# Designing a nanobody against a RusA family endonuclease

The target is a RusA family crossover junction endodeoxyribonuclease from Enterococcaceae, or possibly one domain of it. Enzymes of this family cut four-way DNA junctions.

Target sequence: MKKENTEKCCYAFLMAKAEGLRVTTPINLKITWYCKNKRKDKDNIAFGIKFILDGMIEARVIANDGWGEIANFEHRFEVDKDCPRIEIELEEEKC

The binder is a nanobody, numbered sequentially along its chain rather than by an antibody convention.

Starting design: QVQLQESGGGSVQAGGSLRLSCVASGSISSIIRMDWYRQAPGKQRELVAGIRSNGSTSYGDFVKGRFTISRDNAKNTVYLQMDSLKPEDTAVYYCAALTAPSPRRLIFYWGHGTQVTVSS

Structure prediction before any mutation:
Amino acid sequence: MKKENTEKCCYAFLMAKAEGLRVTTPINLKITWYCKNKRKDKDNIAFGIKFILDGMIEARVIANDGWGEIANFEHRFEVDKDCPRIEIELEEEKC
Amino acid sequence: QVQLQESGGGSVQAGGSLRLSCVASGSISSIIRMDWYRQAPGKQRELVAGIRSNGSTSYGDFVKGRFTISRDNAKNTVYLQMDSLKPEDTAVYYCAALTAPSPRRLIFYWGHGTQVTVSS
Repeated sequence: MKKENTEKCCYAFLMAKAEGLRVTTPINLKITWYCKNKRKDKDNIAFGIKFILDGMIEARVIANDGWGEIANFEHRFEVDKDCPRIEIELEEEKC
Repeated sequence: QVQLQESGGGSVQAGGSLRLSCVASGSISSIIRMDWYRQAPGKQRELVAGIRSNGSTSYGDFVKGRFTISRDNAKNTVYLQMDSLKPEDTAVYYCAALTAPSPRRLIFYWGHGTQVTVSS
């Protein structure tokens, strides 16, 4: 996949850091994909997590995407043809 | 939620100008930037321009000073002024908004798109 998708995600996370985003790893990464329709298979949609992770690393929100940094992933899939969007939530894994 | 409504697309001859508009409504206080993207048939979606809440702007390399992004805060509207249009600018143009409704939540929205066609 081309670096433009990674740059978009990196820029989003850089903006979030400017607004105060800070996390201590490990984290749970919760993503809800609001699709216009059901035409794409869920595994194809969820492949986009690669660009989200790469963007987080490039923006230095996390140092890496290994077992020590990412506790777990949650994917939810919804249809909303009027308001397509991606919701991303970072949850720190507490002691 | 944020709703985005694009307008201003259409057909124009090469060298002409168009102005795209994107009105944001709903929970707009958490918007930290708004962008314009475009996608031509068979091509990947690419960033055209972005404007942050502090007013700073960025542009894709292909713009080369031909397009200008601006914002009217009173109307919650972002504009893309497109001058010196070329046939290669033909694409669907999408408005997008990045929001941060809480410290650890990001939501990325996009509109339905508006067609721009440049003929020569």

The target's site comprises a helix, exposed from E4 to E19, a strand running from R85 toward E92, and the neighboring loops. The nanobody lays its CDR3 loop along the strand, with backbone hydrogen bonds from R104, L106, F108 and W110 to the target's L90, I88, I86 and P84, respectively. Parts of CDR1 and CDR2 face the helix.

All structures and binding effects here are computed estimates, untested by experiment. Each design is made from the best design so far and compared with it, and substitutions always refer to the nanobody.

## CDR3 along the target's strand

The first design carries I107Y, at an isoleucine that rests against the target's R85 and E87. The ranking is essentially unchanged. The tyrosine touches only E87, and the nanobody's R105 moves its salt bridge from the target's E87 to E89. The position seems exposed enough to accommodate a ring without profiting from it, and isoleucine stays.

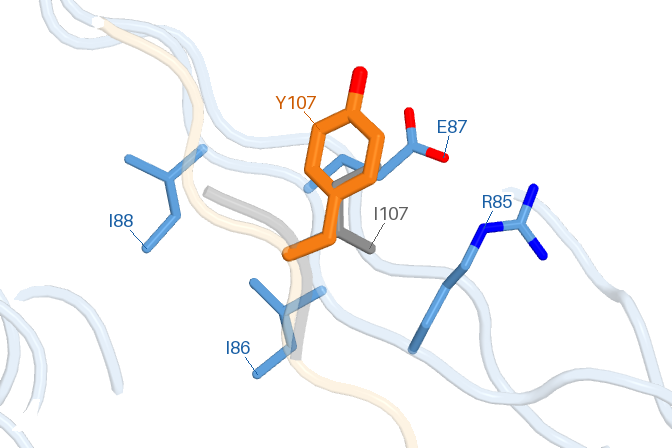
I107Y beside the target's R85 and E87, with the old side chain in gray, the new one in orange and target residues in blue. Only one of the repeated predictions is pictured each time, with dashes for its possible hydrogen bonds; only those that persist from model to model count as bonds in the text.

R104T replaces an arginine that contacts the target's L21, V23 and L90, hydrogen-bonds to the R22 backbone and forms a salt bridge with E92. This design underperforms in silico, and its placement on the target becomes uncertain. Threonine could still make the backbone bond to L90, so the likely loss is arginine's reach and positive charge.

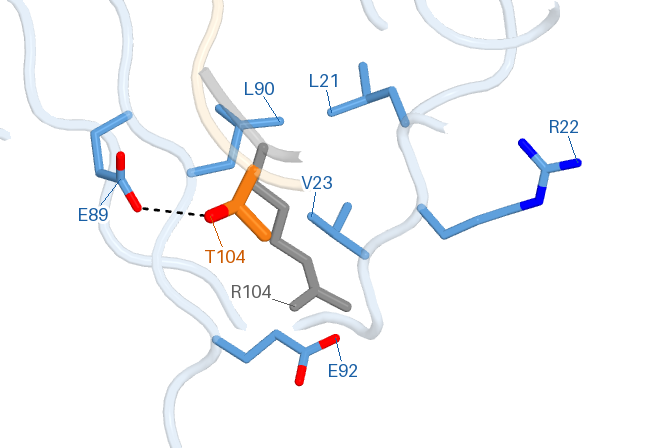
R104T near the target's L21, R22, V23, L90 and E92.

In R105K/L106S, the original arginine pairs with the target's E87, while the leucine lies against F13 and A16. The modelled interface deteriorates. The nanobody shifts, and although K105 keeps the salt bridge and S106 the backbone bond to the target's I88, the helix contacts at 106 vanish. Since the charge is conserved, losing leucine's hydrophobic surface is the likelier cause, though the two changes are not separated.

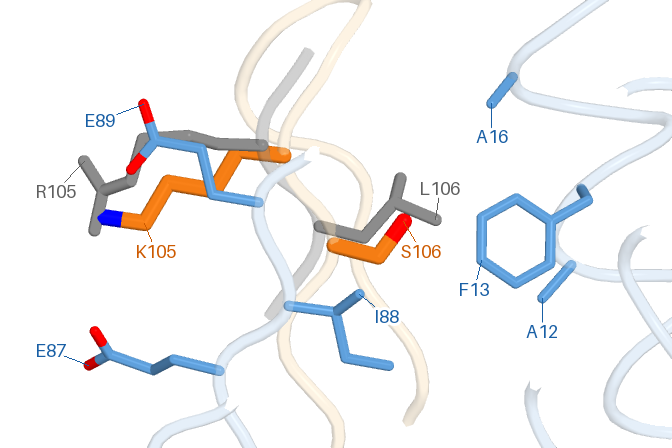
R105K/L106S with the target's F13, A16, E87 and I88.

R105E/I107S alters two side chains that both meet the target's E87, with I107 also touching R85. It ranks far worse, and no reliable binding arrangement emerges. Glutamate would put a negative charge near the target's E87 and E89, and serine offers less surface than isoleucine. Either could contribute.

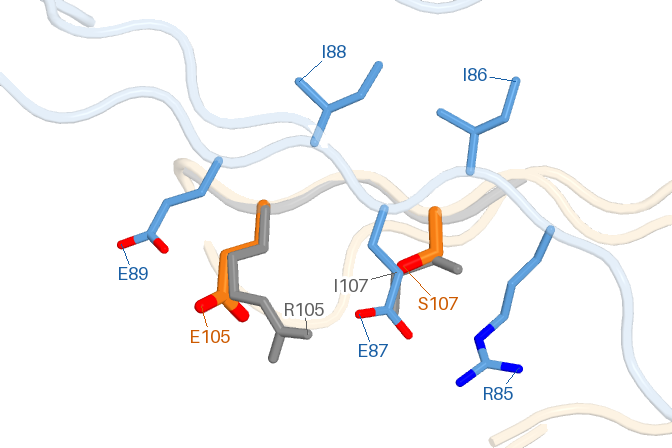
R105E/I107S beside the target's R85, E87 and E89.

Next comes F108K, where the phenylalanine's only clear contact is a backbone hydrogen bond to the target's I86. The substitution is computed to be strongly unfavorable, leaving the nanobody without a well-defined position. The backbone bond alone does not explain this. Possibly a charged lysine is unwelcome so near the target's I86 and positive K8.

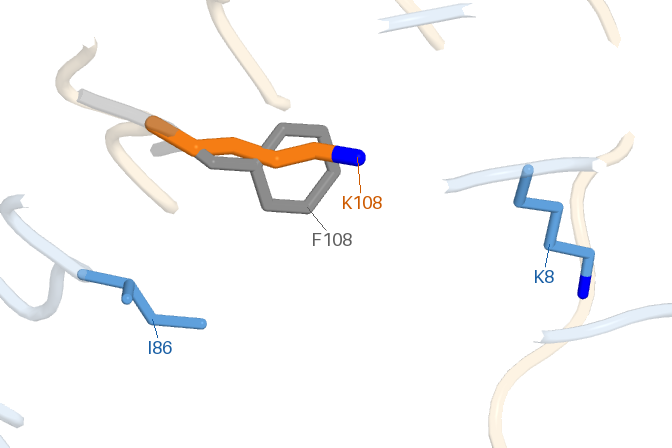
F108K with the target's K8 and I86.

S58H/Y109R combines a CDR2 serine that grazes the target's Y11 with a CDR3 tyrosine lying against C83 and R85. The pair is expected to hurt binding severely, and the model cannot place the nanobody with confidence. Arginine at 109 might repel the target's R85, but a contribution from the histidine cannot be excluded.

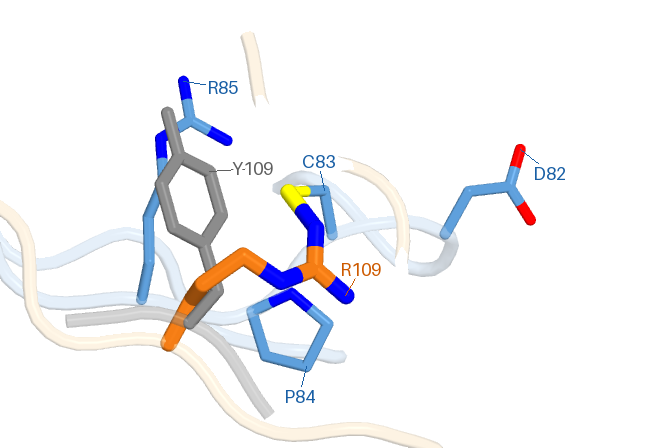
Y109R near the target's C83, P84 and R85.

## Where the nanobody's loops meet the helix and strand

I32L changes a CDR1 residue that contacts M15 and E19 on the target's helix. The design ranks about level with the start, which remains the best design so far. Leucine touches the same residues, while the nanobody's Q1 loses contact with the target's C83 and R85. The branching of side chain 32 appears to matter little.

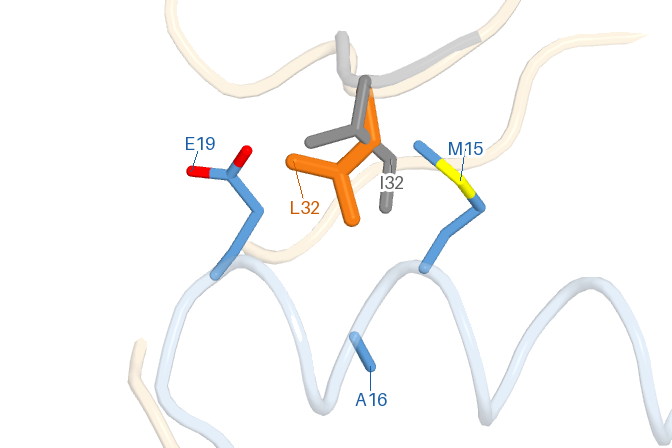
I32L beside the target's M15, A16 and E19.

In S53T/L106P, the serine only brushes the target's E19, whereas the leucine contacts F13 and A16 and bonds through its backbone to I88. The design underperforms badly in silico, with no dependable model of the complex. Proline lacks a backbone NH and restricts the chain's shape, so it plausibly disrupts the strand pairing, although S53T is not tested alone.

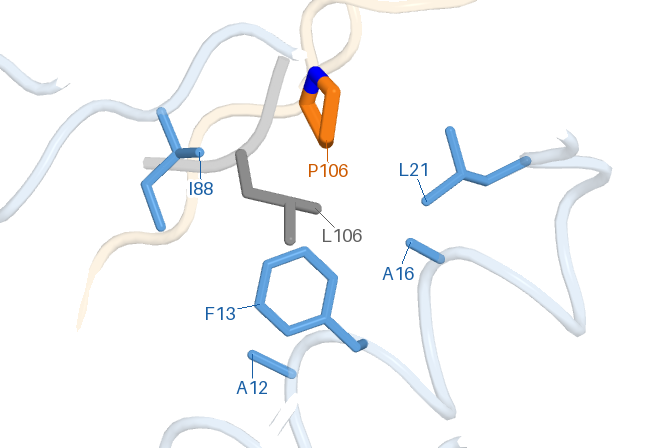
L106P among the target's F13, A16 and I88.

P103F replaces a CDR3 proline in marginal contact with the target's L21. It ranks worse, and how it would sit on the target is unclear. So faint a contact explains little. Proline may help shape the loop, or the larger ring may lack room.

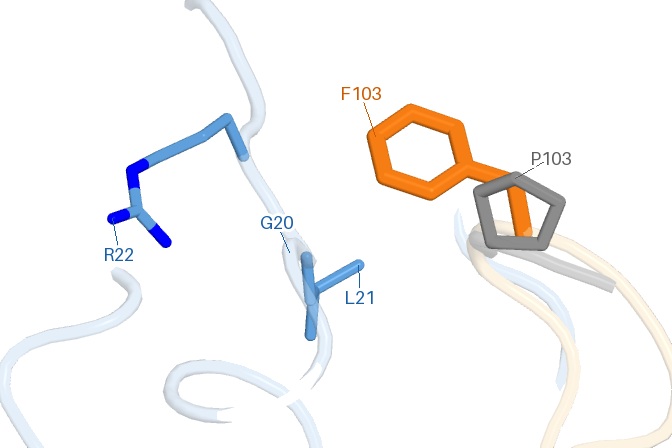
P103F near the target's G20, L21 and R22.

I107L/F108L changes the isoleucine beside the target's R85 and E87 and the phenylalanine whose backbone bonds to I86. The modelled interface deteriorates sharply, and no trustworthy arrangement is found. Position 107 has already tolerated tyrosine, so suspicion falls on losing the ring at 108, but this remains an inference.

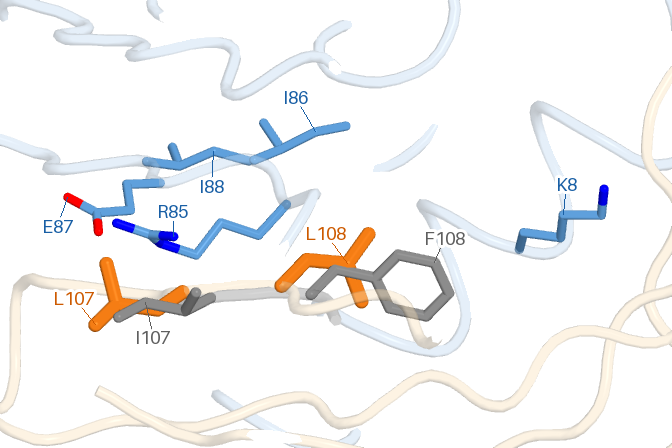
I107L/F108L with the target's K8, R85, I86 and E87.

## The face of the helix and the groove beside it

A100L changes a CDR3 alanine that has no consistent contact with the target. It outperforms the start by a wide margin in silico and becomes the best design so far. Leucine reaches the target's M15, A16 and E19, probably covering helix surface that alanine is too short to meet. The nanobody's D35 also gains a salt bridge, and Y37 a hydrogen bond, with the target's K8. A few contacts elsewhere lapse, suggesting that the interface resettles.

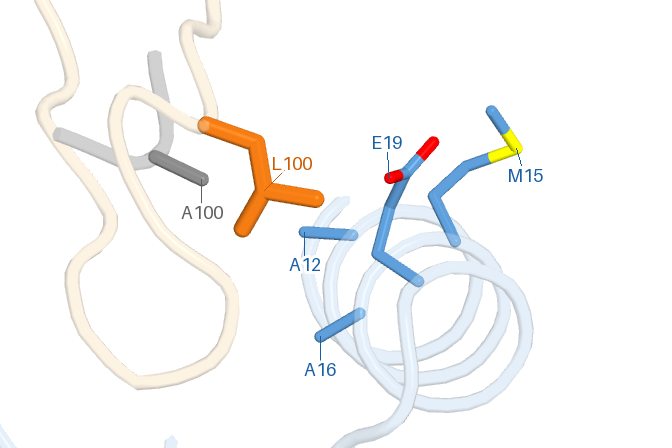
A100L against the target's M15, A16 and E19.

With L100 in place, L98I alters a leucine that touches the target's A12. This is expected to help, and it is carried forward. Isoleucine contacts the target's K8 instead, while the nanobody's D35 loses its salt bridge to that lysine. The contacts do not clearly explain the gain, but they show that position 98 can reach K8.

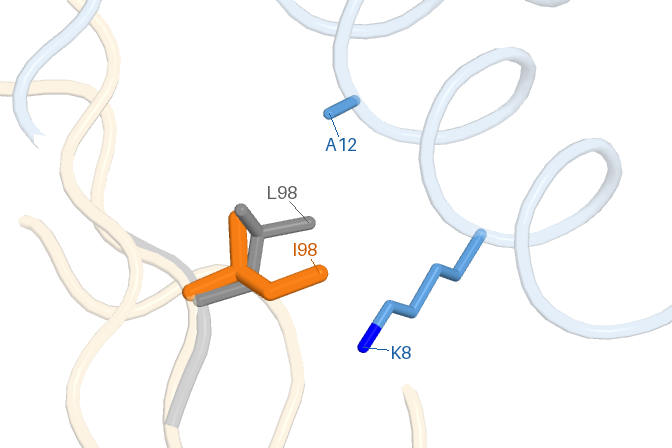
L98I with the target's K8 and A12.

S53G/L106S involves a serine now at the fringe of the target's Y11 and M15, and a leucine now against A12 and F13. It ranks far worse than the best design so far, and the nanobody's position is unresolved. Both designs containing S106 have lost ground, consistent with a need for nonpolar surface between helix and strand, though this pair alone cannot establish that.

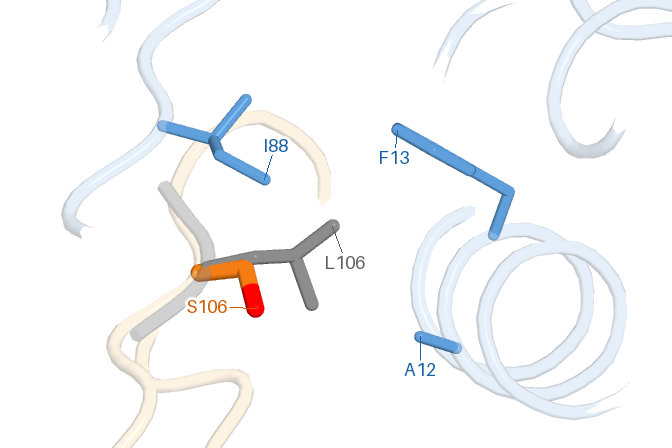
L106S, laid onto the earlier design's pose, with the target's A12, F13 and I88.

I98E/L106V changes the isoleucine beside the target's K8 and the leucine against A12 and F13. The pair is computed to be roughly neutral and is not kept. Glutamate touches K8 without forming a salt bridge, valine retains leucine's contacts, and the nanobody's F108 gains contact with the target's I86. A smaller hydrophobic residue seems acceptable at 106, although the two effects could offset each other.

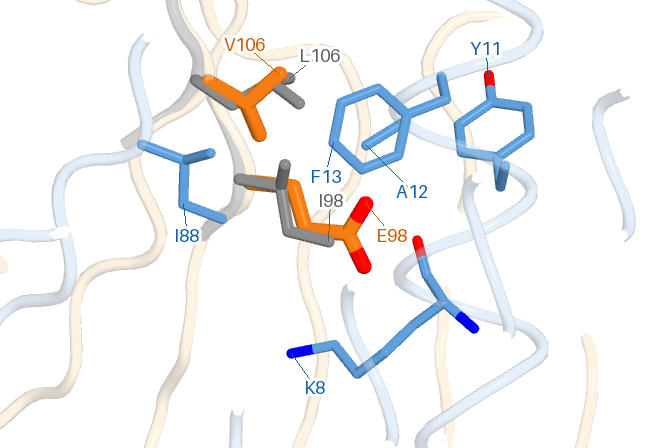
I98E/L106V with the target's K8, A12, F13 and I88.

L106F changes that same leucine, with its contacts to the target's A12 and F13, on its own. The design underperforms in silico. Phenylalanine keeps those contacts and the backbone bond, and also touches the target's A16, I88 and L90. Touching more need not mean fitting better, and the ring may crowd a groove suited to leucine or valine.

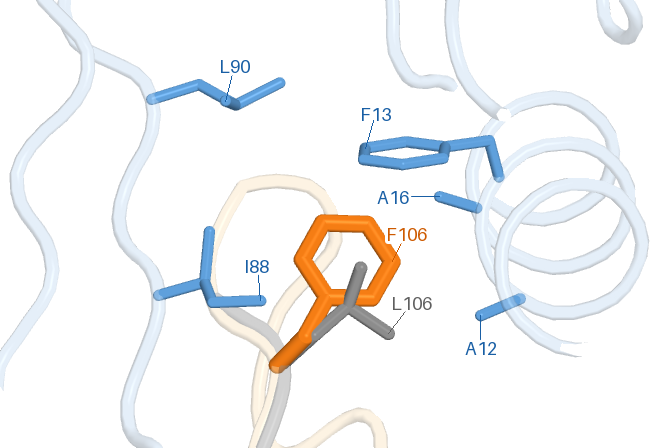
L106F among the target's A12, F13, A16, I88 and L90.

S53G now appears alone, removing a side chain that skims the target's Y11 and M15. The ranking holds steady, and serine stays. Glycine remains at the edge of Y11, and the nanobody's R52 loses a salt bridge to the target's E7. This result points to L106S as the source of the large predicted loss in S53G/L106S.

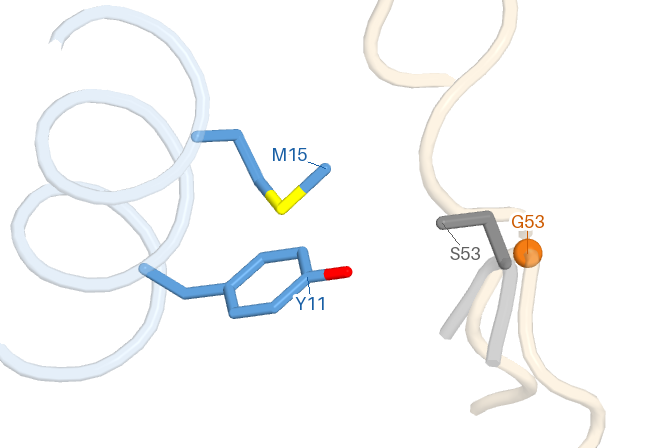
S53G near the target's Y11 and M15.

## CDR1 and CDR3 across the interface

R33K/I98D replaces an arginine lying against the target's Y11 and the isoleucine touching K8. The modelled interface improves, making this the best design so far. K33 still contacts Y11, while D98 forms a salt bridge with K8 and the nanobody's D35 regains its own. The nanobody's F108 also meets the target's A12, though R52 loses its bridge to E7.

Surrounding the lysine with carboxylates is a plausible source of the gain, and aspartate may suit the spacing better than glutamate, which makes no such bridge. Neither substitution is tested alone, however, so the credit belongs to the pair.

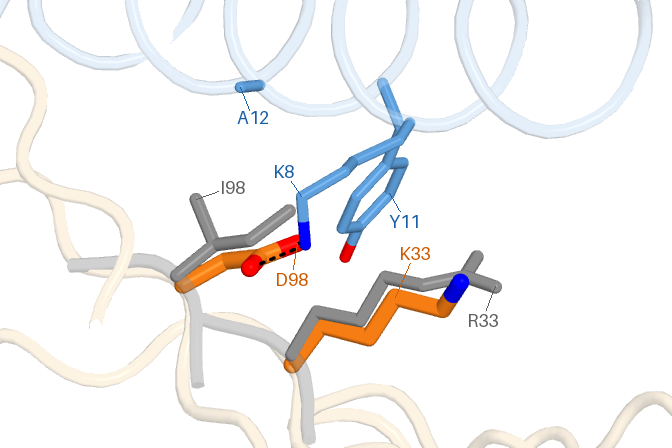
R33K/I98D with the target's K8, Y11 and A12.

I107V shortens the isoleucine resting on the target's R85 and E87. It is expected neither to help nor to hurt, and is not adopted. Valine keeps the same contacts, suggesting that isoleucine's extra carbon contributes little.

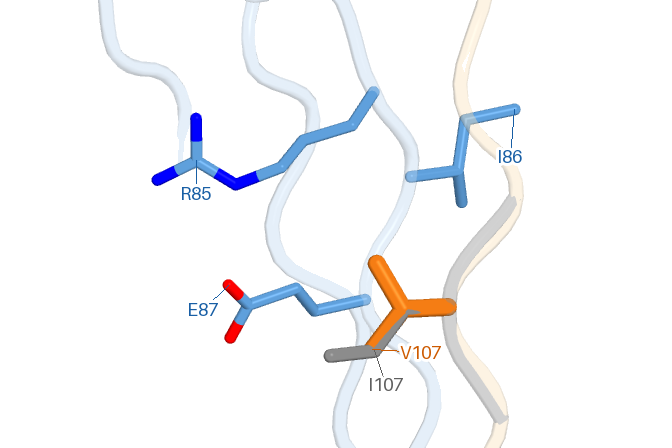
I107V beside the target's R85, I86 and E87.

I32F/L100Y changes the isoleucine now touching the target's Y11, A12 and M15, and the leucine against M15, A16 and E19. It ranks about the same, so neither substitution is kept. F32 preserves its contacts, whereas Y100 meets A16 and E19 but not M15. Elsewhere, the nanobody's L47 gains a backbone hydrogen bond to the target's E4, while D35 loses its bridge to K8. The helix seems to accommodate the two rings, with gains and losses perhaps cancelling.

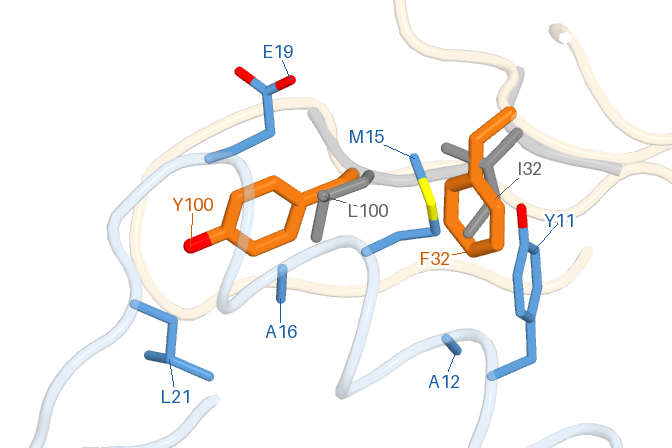
I32F/L100Y along the target's Y11, A12, M15, A16 and E19.

## The complex and its binding site

The best design overall differs from the start by R33K/L98D/A100L. It ranks far better than the start, and its interface is predicted with confidence.

Final design: QVQLQESGGGSVQAGGSLRLSCVASGSISSIIKMDWYRQAPGKQRELVAGIRSNGSTSYGDFVKGRFTISRDNAKNTVYLQMDSLKPEDTAVYYCAADTLPSPRRLIFYWGHGTQVTVSS

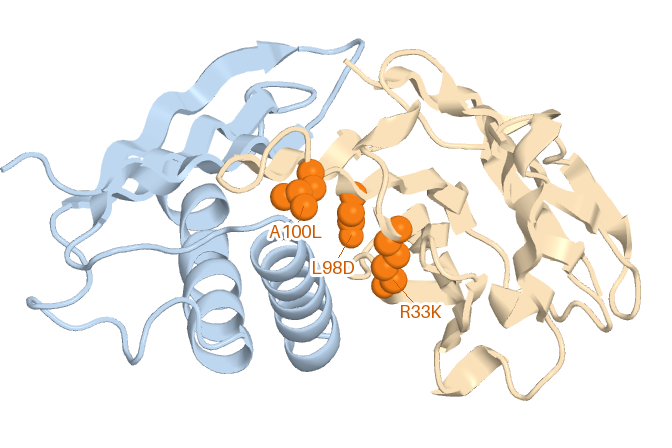
The whole final complex, with the target in pale blue, the nanobody in pale orange and the side chains that differ from the start as orange spheres.

The predictions favor a nanobody that pairs its CDR3 backbone with the target's strand while covering the adjacent helix. Between the two, they favor a medium-sized aliphatic residue at 106 and phenylalanine at 108, which in the final model sits among the target's K8, C9, A12, I86 and I88. On the helix, they favor a side chain at 100 large enough to reach the target's A16 and E19, with leucine giving the clearest predicted gain.

Charges in the favored design complement the target's. Its D35 and D98, accompanied by K33, meet the target's K8, while its R104 and R105 pair with the target's E92 and E87. Positions 32, 53 and 107 appear more forgiving.

The predictions argue against serine or phenylalanine at 106, against lysine at 108, and against replacing P103 with a bulky ring or R104 with a short neutral residue. With less certainty, since these changes appear only in pairs, they also discourage proline at 106, leucine at 108, an acid at 105 and arginine in place of Y109.